# Side-chain changes in a nanobody directed at a Campylobacter DUF6984 protein

The target, a DUF6984 family protein from Campylobacter (possibly one domain of it), presents a chemically mixed site. Aromatic rings lie among acidic side chains on its strands and loops, so a binder has to cover nonpolar surface without stranding nearby charges. The binder is a 112-residue nanobody. All structures are models, and whether a change helps or harms binding is a computed prediction that no experiment has checked.

Target sequence: MRKIRPITTDELRLLNQILKNVYQLRKDRFFYVYEVVTLNDGGMGSFCFYYNNGVDPGKLEDKVYAIGEIEFFDIDNVGCLATLYAYNDNRVAELDIWKYDFSQLKQIPKYF

Starting nanobody: EVQLVESGGGLVQAGGSLRLSCVASGITVRDSALAWYRQPPGNERDWVATIYGDTIGYADSVKGRFTVSRDNAKNTLYLQMNSLEPEDTATYYCWDKGNHIWGQGTLVTVSS

The predicted pose of the binder on its target:
């Protein structure tokens, strides 16, 4: 079942840090919303953006491309890679978090 | 172009075993972060397992019953499924995290 929720302050901080890096390299504008759906990725913290158009986010056939990424360490010192994906119309689609040992994400950093 | 092709699904009795294959092209299985996901009928996709380098992670629901492996010479990812239960009935997909590419899926049905 899909659970639509507000983006958290920690998630928004991570998103904005990735976008800061994106805008250093690109002039394109990317658009996002504050409603998200957590992905069932084993607790690594990935989520999709919900645009309130009746379409389930994260469908297998959706074409997305990586626009930026950032590496960080979880509080257990395991490395993580966060990758931001967008659709071809520059709507932000998904923030994917890969914790390198595949354990659950404990905390998004307060500082980058 | 990255392509992933799953095979090996079928109908099996509870307690049985199956091995799924995911043949990759356009990537090198050895160097890629690859995952198995499954989608039970009428439900959301669930993470099953991920392999990258020497690290493998499993969902709690499959630990001890499922094993991920790869054959780098055949550029193929495997999922060995033992002690199958009716709750394992799903379409199984392999996924390339780096390119955000899914295979077409292979159906596994476990009858009681």
């Amino acid at each position: 079942m899909r659970k639509i929720r507000p983006i958290t302050t920690d998630e928004l901080r991570l998103l904005n840090q990735i976008l800061k890096n994106v805008y250093q390299l690109r002039k394109d504008r990317f658009f996002y919303v504050y409603e998200v759906v957590t992905l069932n990725d084993g607790g690594m913290g990935s989520f999709c953006f919900y645009y309130n158009n009746g379409v389930d986010p994260g469908k297998l056939e959706d074409k997305v491309y990586a626009i930026g990424e950032i590496e960080f360490f979880d509080i257990d010192n395991v490395g993580c890679l966060a990758t931001l994906y967008a659709y071809n119309d520059n709507r932000v689609a998904e923030l994917d978090i890969w914790k390198y040992d595949f354990s659950q994400l404990k905390q998004i950093p307060k500082y980058f | 172009e990255v392509q992933l092709v799953e095979s090996g699904g079928g109908l099996v009795q509870a307690g049985g075993s199956l091995r799924l294959s995911c043949v990759a092209s356009g990537i090198t299985v050895r160097d890629s972060a690859l995952a198995w996901y499954r989608q039970p009928p009428g439900n959301e996709r669930d993470w099953v397992a991920t392999i990258y380098g020497d690290t493998i992670g499993y969902a709690d629901s499959v630990k001890g019953r499922f094993t991920v492996s790869r054959d780098n010479a055949k550029n193929t990812l495997y999922l060995q499924m033992n002690s199958l239960e009716p709750e394992d009935t799903a379409t199984y997909y392999c996924w390339d995290k780096g390119n955000h590419i899914w295979g077409q899926g292979t159906l596994v049905t476990v009858s009681s």

Numbering runs sequentially along each chain and follows no antibody scheme. In the starting model, the binder's CDR3 meets target Y85, E94, D96 and W98, while CDR1 and CDR2 lie against target W98, D101 and F102. The framework reaches target M1, R2, N40 to G42, G58 and L60. Each candidate carries one change and is compared with the running best, initially the starting nanobody.

## I51W

Binder I51, in CDR2, only grazes target F102. With tryptophan in its place, the candidate is predicted to bind better and becomes the running best. W51 makes no persistent contact with the target, although binder K97 gains a hydrogen bond to target T83. The benefit may be indirect, perhaps through the way the binder's loops sit, but the contacts do not establish a cause.

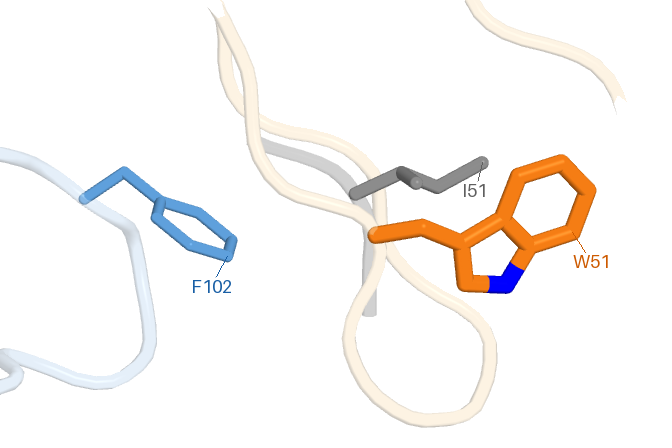
Binder change I51W near target F102, with the old side chain in gray, the new one in orange and target residues in blue. The close-ups each come from a single predicted structure, whose polar contacts are dashed; only those that persist from model to model count as bonds in the text.

## H100R

In CDR3, binder H100 rests against target V64, Y85 and E94 and hydrogen-bonds to E94. Arginine here brings a large predicted loss, and the model no longer places the binder reliably. Although a positive charge could pair with E94, a long, flexible chain probably cannot reproduce the fit of a compact polar ring.

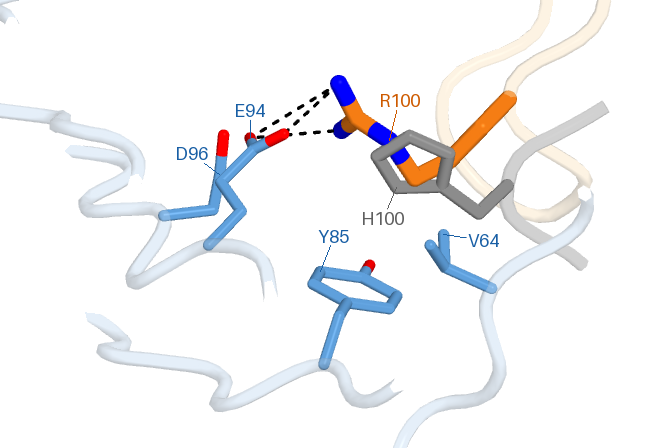
Binder change H100R with target V64, Y85, E94 and D96.

## G57W

Tryptophan replaces binder G57, a CDR2 residue in marginal contact with target F102. The modelled interface deteriorates sharply, leaving no dependable binding geometry. Exchanging the smallest residue for the largest may crowd the target loop or distort CDR2.

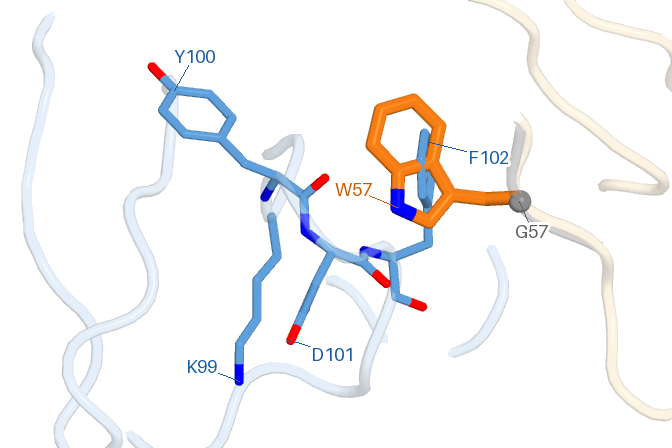
G57W, laid onto the earlier design's pose, with target K99, Y100, D101 and F102.

## G57E

This candidate puts glutamate at binder G57, on the fringe of target F102. It is predicted to bind much worse, and its placement is uncertain. Repulsion from target D101 could contribute, but the tryptophan result suggests a problem beyond charge.

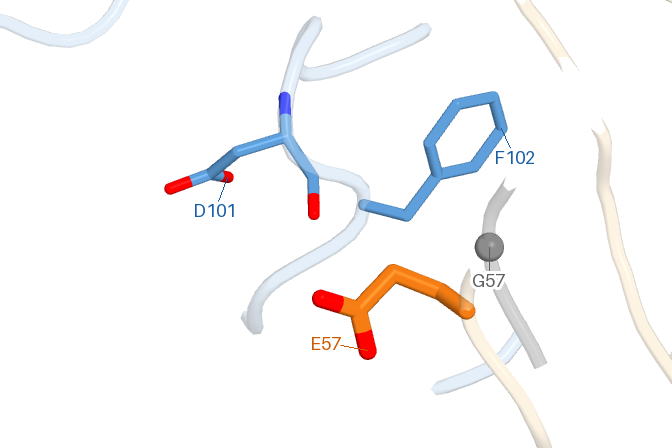
G57E beside target D101 and F102.

## G57V

Valine gives binder position 57, where glycine just brushes target F102, a small nonpolar side chain. The change is predicted to be strongly deleterious, with no well-defined complex. Even modest bulk may be too much, or the backbone may need a conformation that β-branched residues adopt poorly.

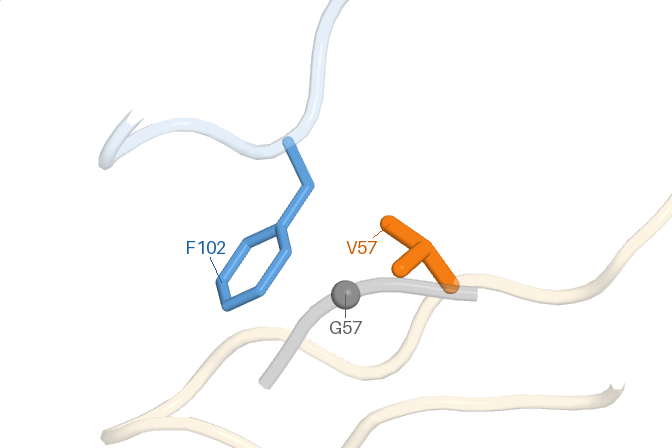
G57V beside target F102.

## G57I

Isoleucine offers a longer hydrocarbon in place of binder G57 and its slight contact with target F102. The modelled interaction gets much weaker, and the binder's orientation is unresolved. Extra greasy surface apparently does not make up for losing glycine.

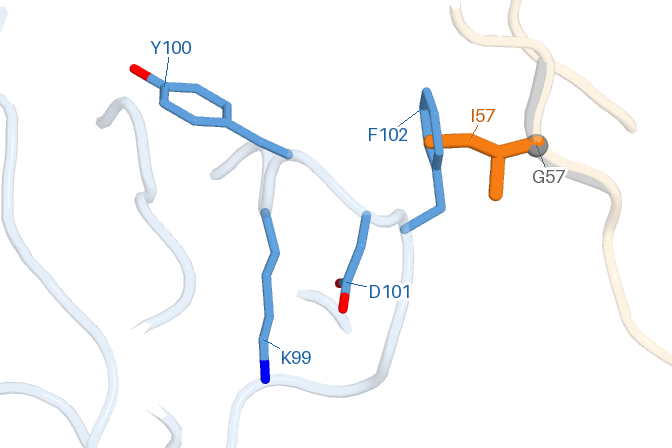
G57I, superimposed on the earlier design's pose, with target K99, Y100, D101 and F102.

## K97H

Binder K97, in CDR3, forms a salt bridge with target D96, a hydrogen bond to T83 and a backbone hydrogen bond to Y85. Histidine at this position produces a large predicted loss, and no trustworthy arrangement of the chains emerges. Being shorter and mostly uncharged at neutral pH, it is probably unable to replace lysine's link to D96.

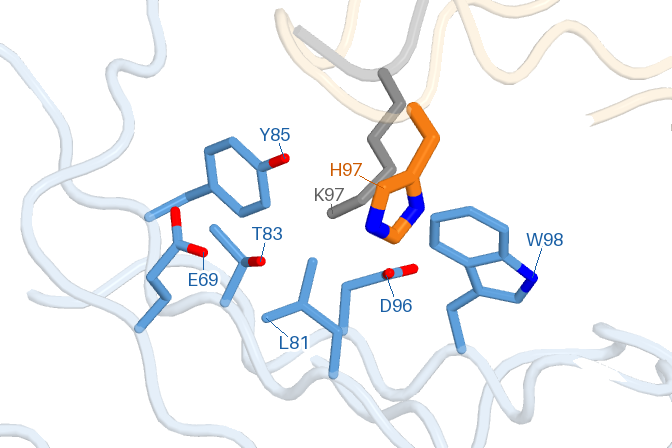
K97H among target E69, L81, T83, Y85, D96 and W98.

## H100L

Leucine takes the place of binder H100, which contacts target V64 and Y85 and hydrogen-bonds to E94. The candidate is predicted to bind far worse and cannot be positioned with confidence. Leucine is similar in size but has no polar group to offer E94. Together with the arginine result, this suggests that the site needs both the shape and the hydrogen bonding of histidine.

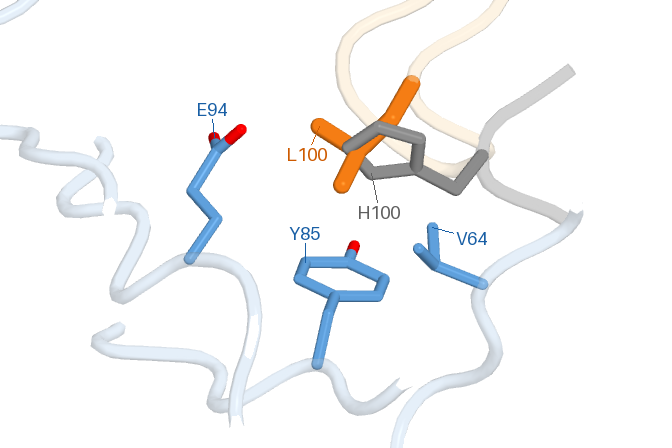
H100L against target V64, Y85 and E94.

## Y52F

Binder Y52, in CDR2, lies against target W98, and phenylalanine removes only its hydroxyl. The change is predicted to be neutral and is not carried forward. F52 keeps the W98 contact, so the hydroxyl appears dispensable. Elsewhere, binder R45 and Y93 lose contact with target L60, at no evident net cost.

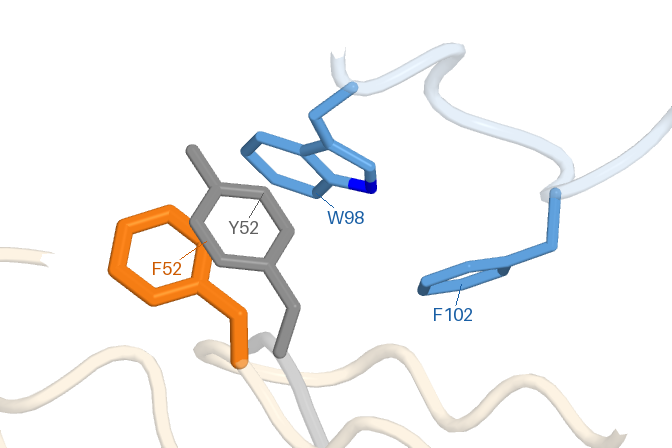
Y52F with target W98 and F102.

## K97N

Asparagine replaces binder K97, the partner of target T83, Y85 and D96. The modelled interface deteriorates severely, and the docking becomes unreliable. An amide can donate hydrogen bonds, but it probably lacks the reach, as well as the charge, to serve these partners.

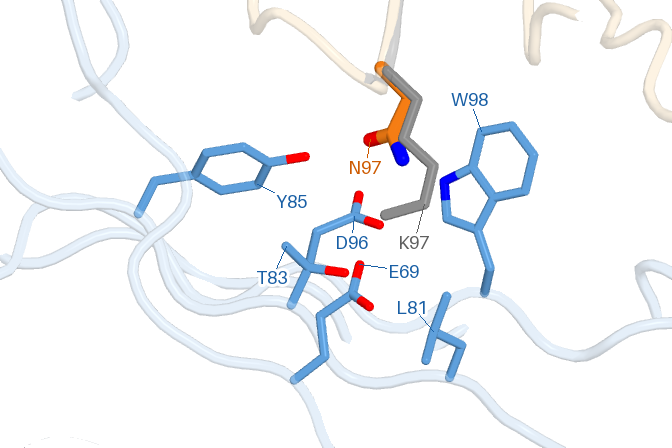
K97N, overlaid on the earlier design's pose, with target E69, L81, T83, Y85, D96 and W98.

## T50Y

Binder T50, in CDR2, sits against target F102 and here becomes tyrosine. A large predicted loss follows, with no settled position for the binder. The ring may be too large for the space, and it also displaces the short hydroxyl-bearing side chain that fits there.

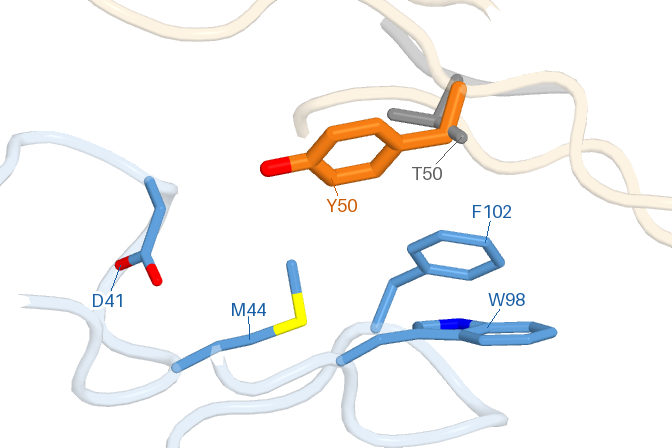
T50Y with target D41, M44, W98 and F102.

## K97E

Glutamate reverses the charge of binder K97, which pairs with target D96 and hydrogen-bonds to T83 and Y85. This is predicted to be highly deleterious, and the model finds no convincing complex. An acid would likely be repelled by target D96 and E69. All three replacements give up a long, positively charged side chain, the simplest explanation for their shared result.

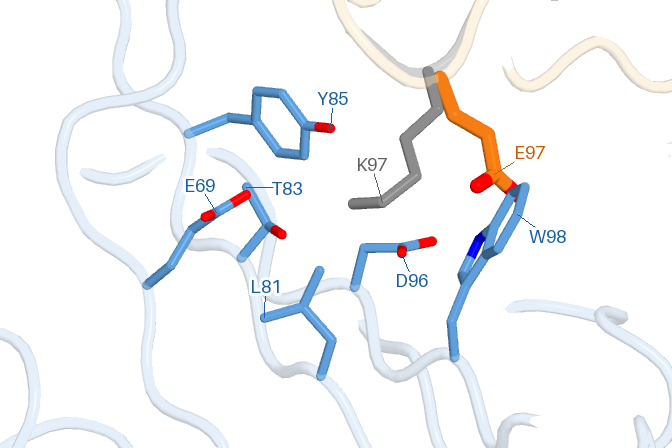
K97E, placed on the earlier design's pose, among target E69, L81, T83, Y85, D96 and W98.

## T50V

Valine keeps the shape of binder T50, which touches target F102, but swaps its hydroxyl for a methyl. The modelled interaction gets far weaker, and the binding mode is left in doubt. Since size hardly changes, bulk alone cannot explain the sensitivity of this position. The hydroxyl may matter, although it shows no hydrogen bond to the target.

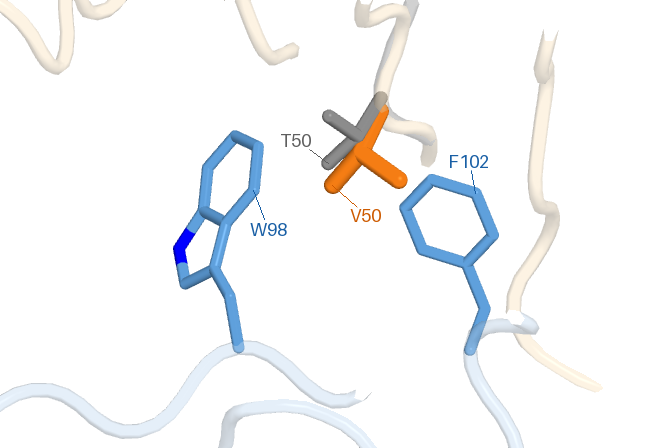
T50V, laid onto the earlier design's pose, with target W98 and F102.

## T50I

Isoleucine lengthens binder T50 beside its contact, target F102, and keeps the β-branch. The candidate is predicted to bind much worse. I50 nevertheless touches both target W98 and F102, so the contacts do not explain the loss. Tyrosine, valine and isoleucine all remove a hydroxyl close to the backbone, which may help to organize the binder itself.

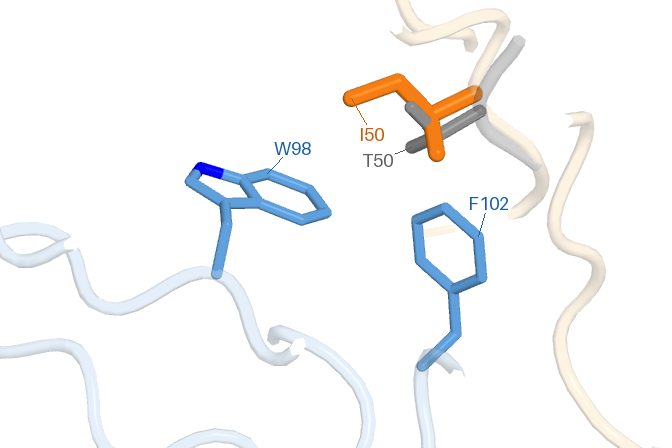
T50I against target W98 and F102.

## G57N

Asparagine, which often tolerates glycine-like backbone angles, replaces binder G57 at the edge of target F102. The result is a large predicted loss and an ill-defined complex. Aromatic, acidic, aliphatic and neutral polar residues all fare alike here, suggesting that the position needs glycine's lack of a side chain or its flexibility.

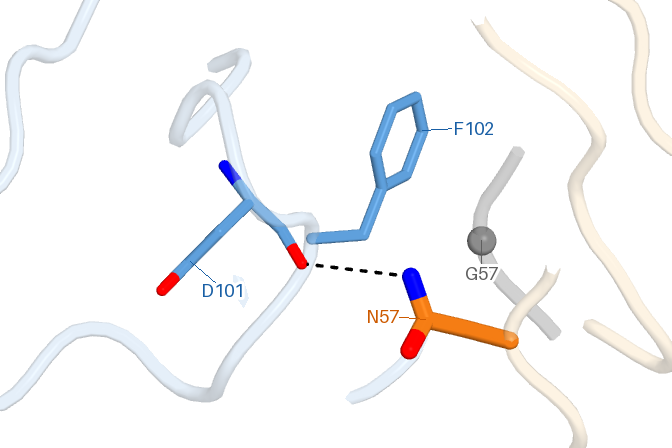
G57N near target D101 and F102.

## T55Y

In the running best, binder T55 of CDR2 makes only glancing contact with target Y100 and F102. When it becomes tyrosine, the modelled interface improves, and the change is kept alongside I51W. Y55 lies against target W98, Y100 and F102, and binder E44 gains a salt bridge with target R2. A broad ring probably covers this aromatic cluster where threonine falls short.

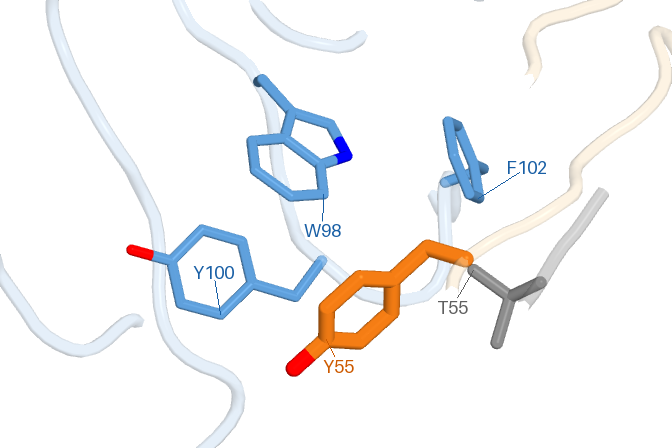
T55Y with target W98, Y100 and F102.

## A33Y

Binder A33, in CDR1, touches target W98 in the starting model but has no lasting target contact in the running best. Tyrosine gives a large predicted gain, and this candidate becomes the running best. Y33 rests on target W98, plausibly filling space that a methyl group leaves open. The gain comes despite the loss of a hydrogen bond from binder E44 to target N40 and of contact between binder W47 and target M44.

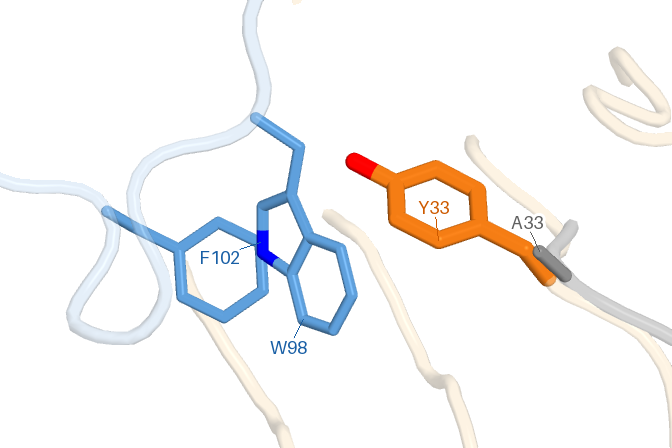
A33Y with target W98 and F102.

## Y52M

Methionine replaces the ring of binder Y52, which contacts target W98, with a flexible thioether. Predicted binding is essentially unchanged, so the running best keeps tyrosine. M52 still touches W98, and binder K97 gains a salt bridge with target E69 without a clear overall benefit. As with phenylalanine, a sizeable nonpolar surface seems sufficient.

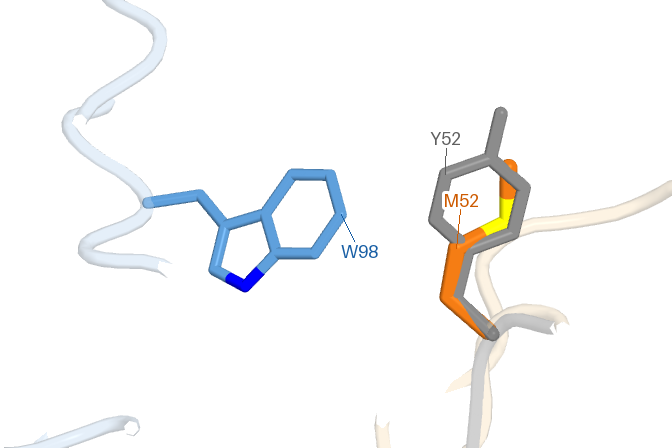
Y52M against target W98.

## Final design

The best design combines I51W, T55Y and A33Y. It is predicted to bind much better than the starting nanobody, and its interface is modelled with confidence.

Final sequence: EVQLVESGGGLVQAGGSLRLSCVASGITVRDSYLAWYRQPPGNERDWVATWYGDYIGYADSVKGRFTVSRDNAKNTLYLQMNSLEPEDTATYYCWDKGNHIWGQGTLVTVSS

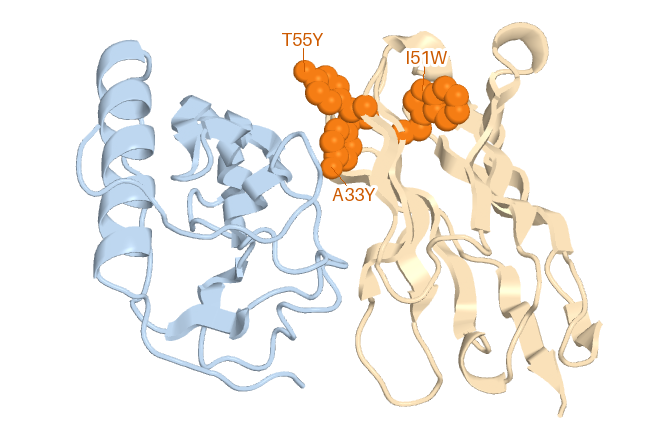
The whole final complex, with the target in pale blue, the binder in pale orange and side chains that differ from the start as orange spheres.

## What the predictions favor at this site

The predictions favor aromatic cover for target W98, Y100 and F102, supplied by tyrosines at binder positions 33 and 55. Binder position 52 also meets W98 and accepts tyrosine, phenylalanine or methionine. Tryptophan at binder position 51 is favored, although it has no stable target contact.

On the acidic strands, the models favor binder K97 for target D96, T83 and Y85, and binder H100 for target V64, Y85 and E94. In the framework, binder E44 pairs with target R2, while binder D46 and the backbone of W47 hydrogen-bond to target N40. These framework positions are not varied, so their importance is untested.

The changes to avoid are shorter neutral or acidic residues at binder position 97, arginine or leucine at 100, tyrosine or aliphatic replacements for T50, and added side chains at G57. Proximity to a target ring does not by itself justify more bulk: the predictions reward it at binder positions 33 and 55 but penalize it at 50 and 57.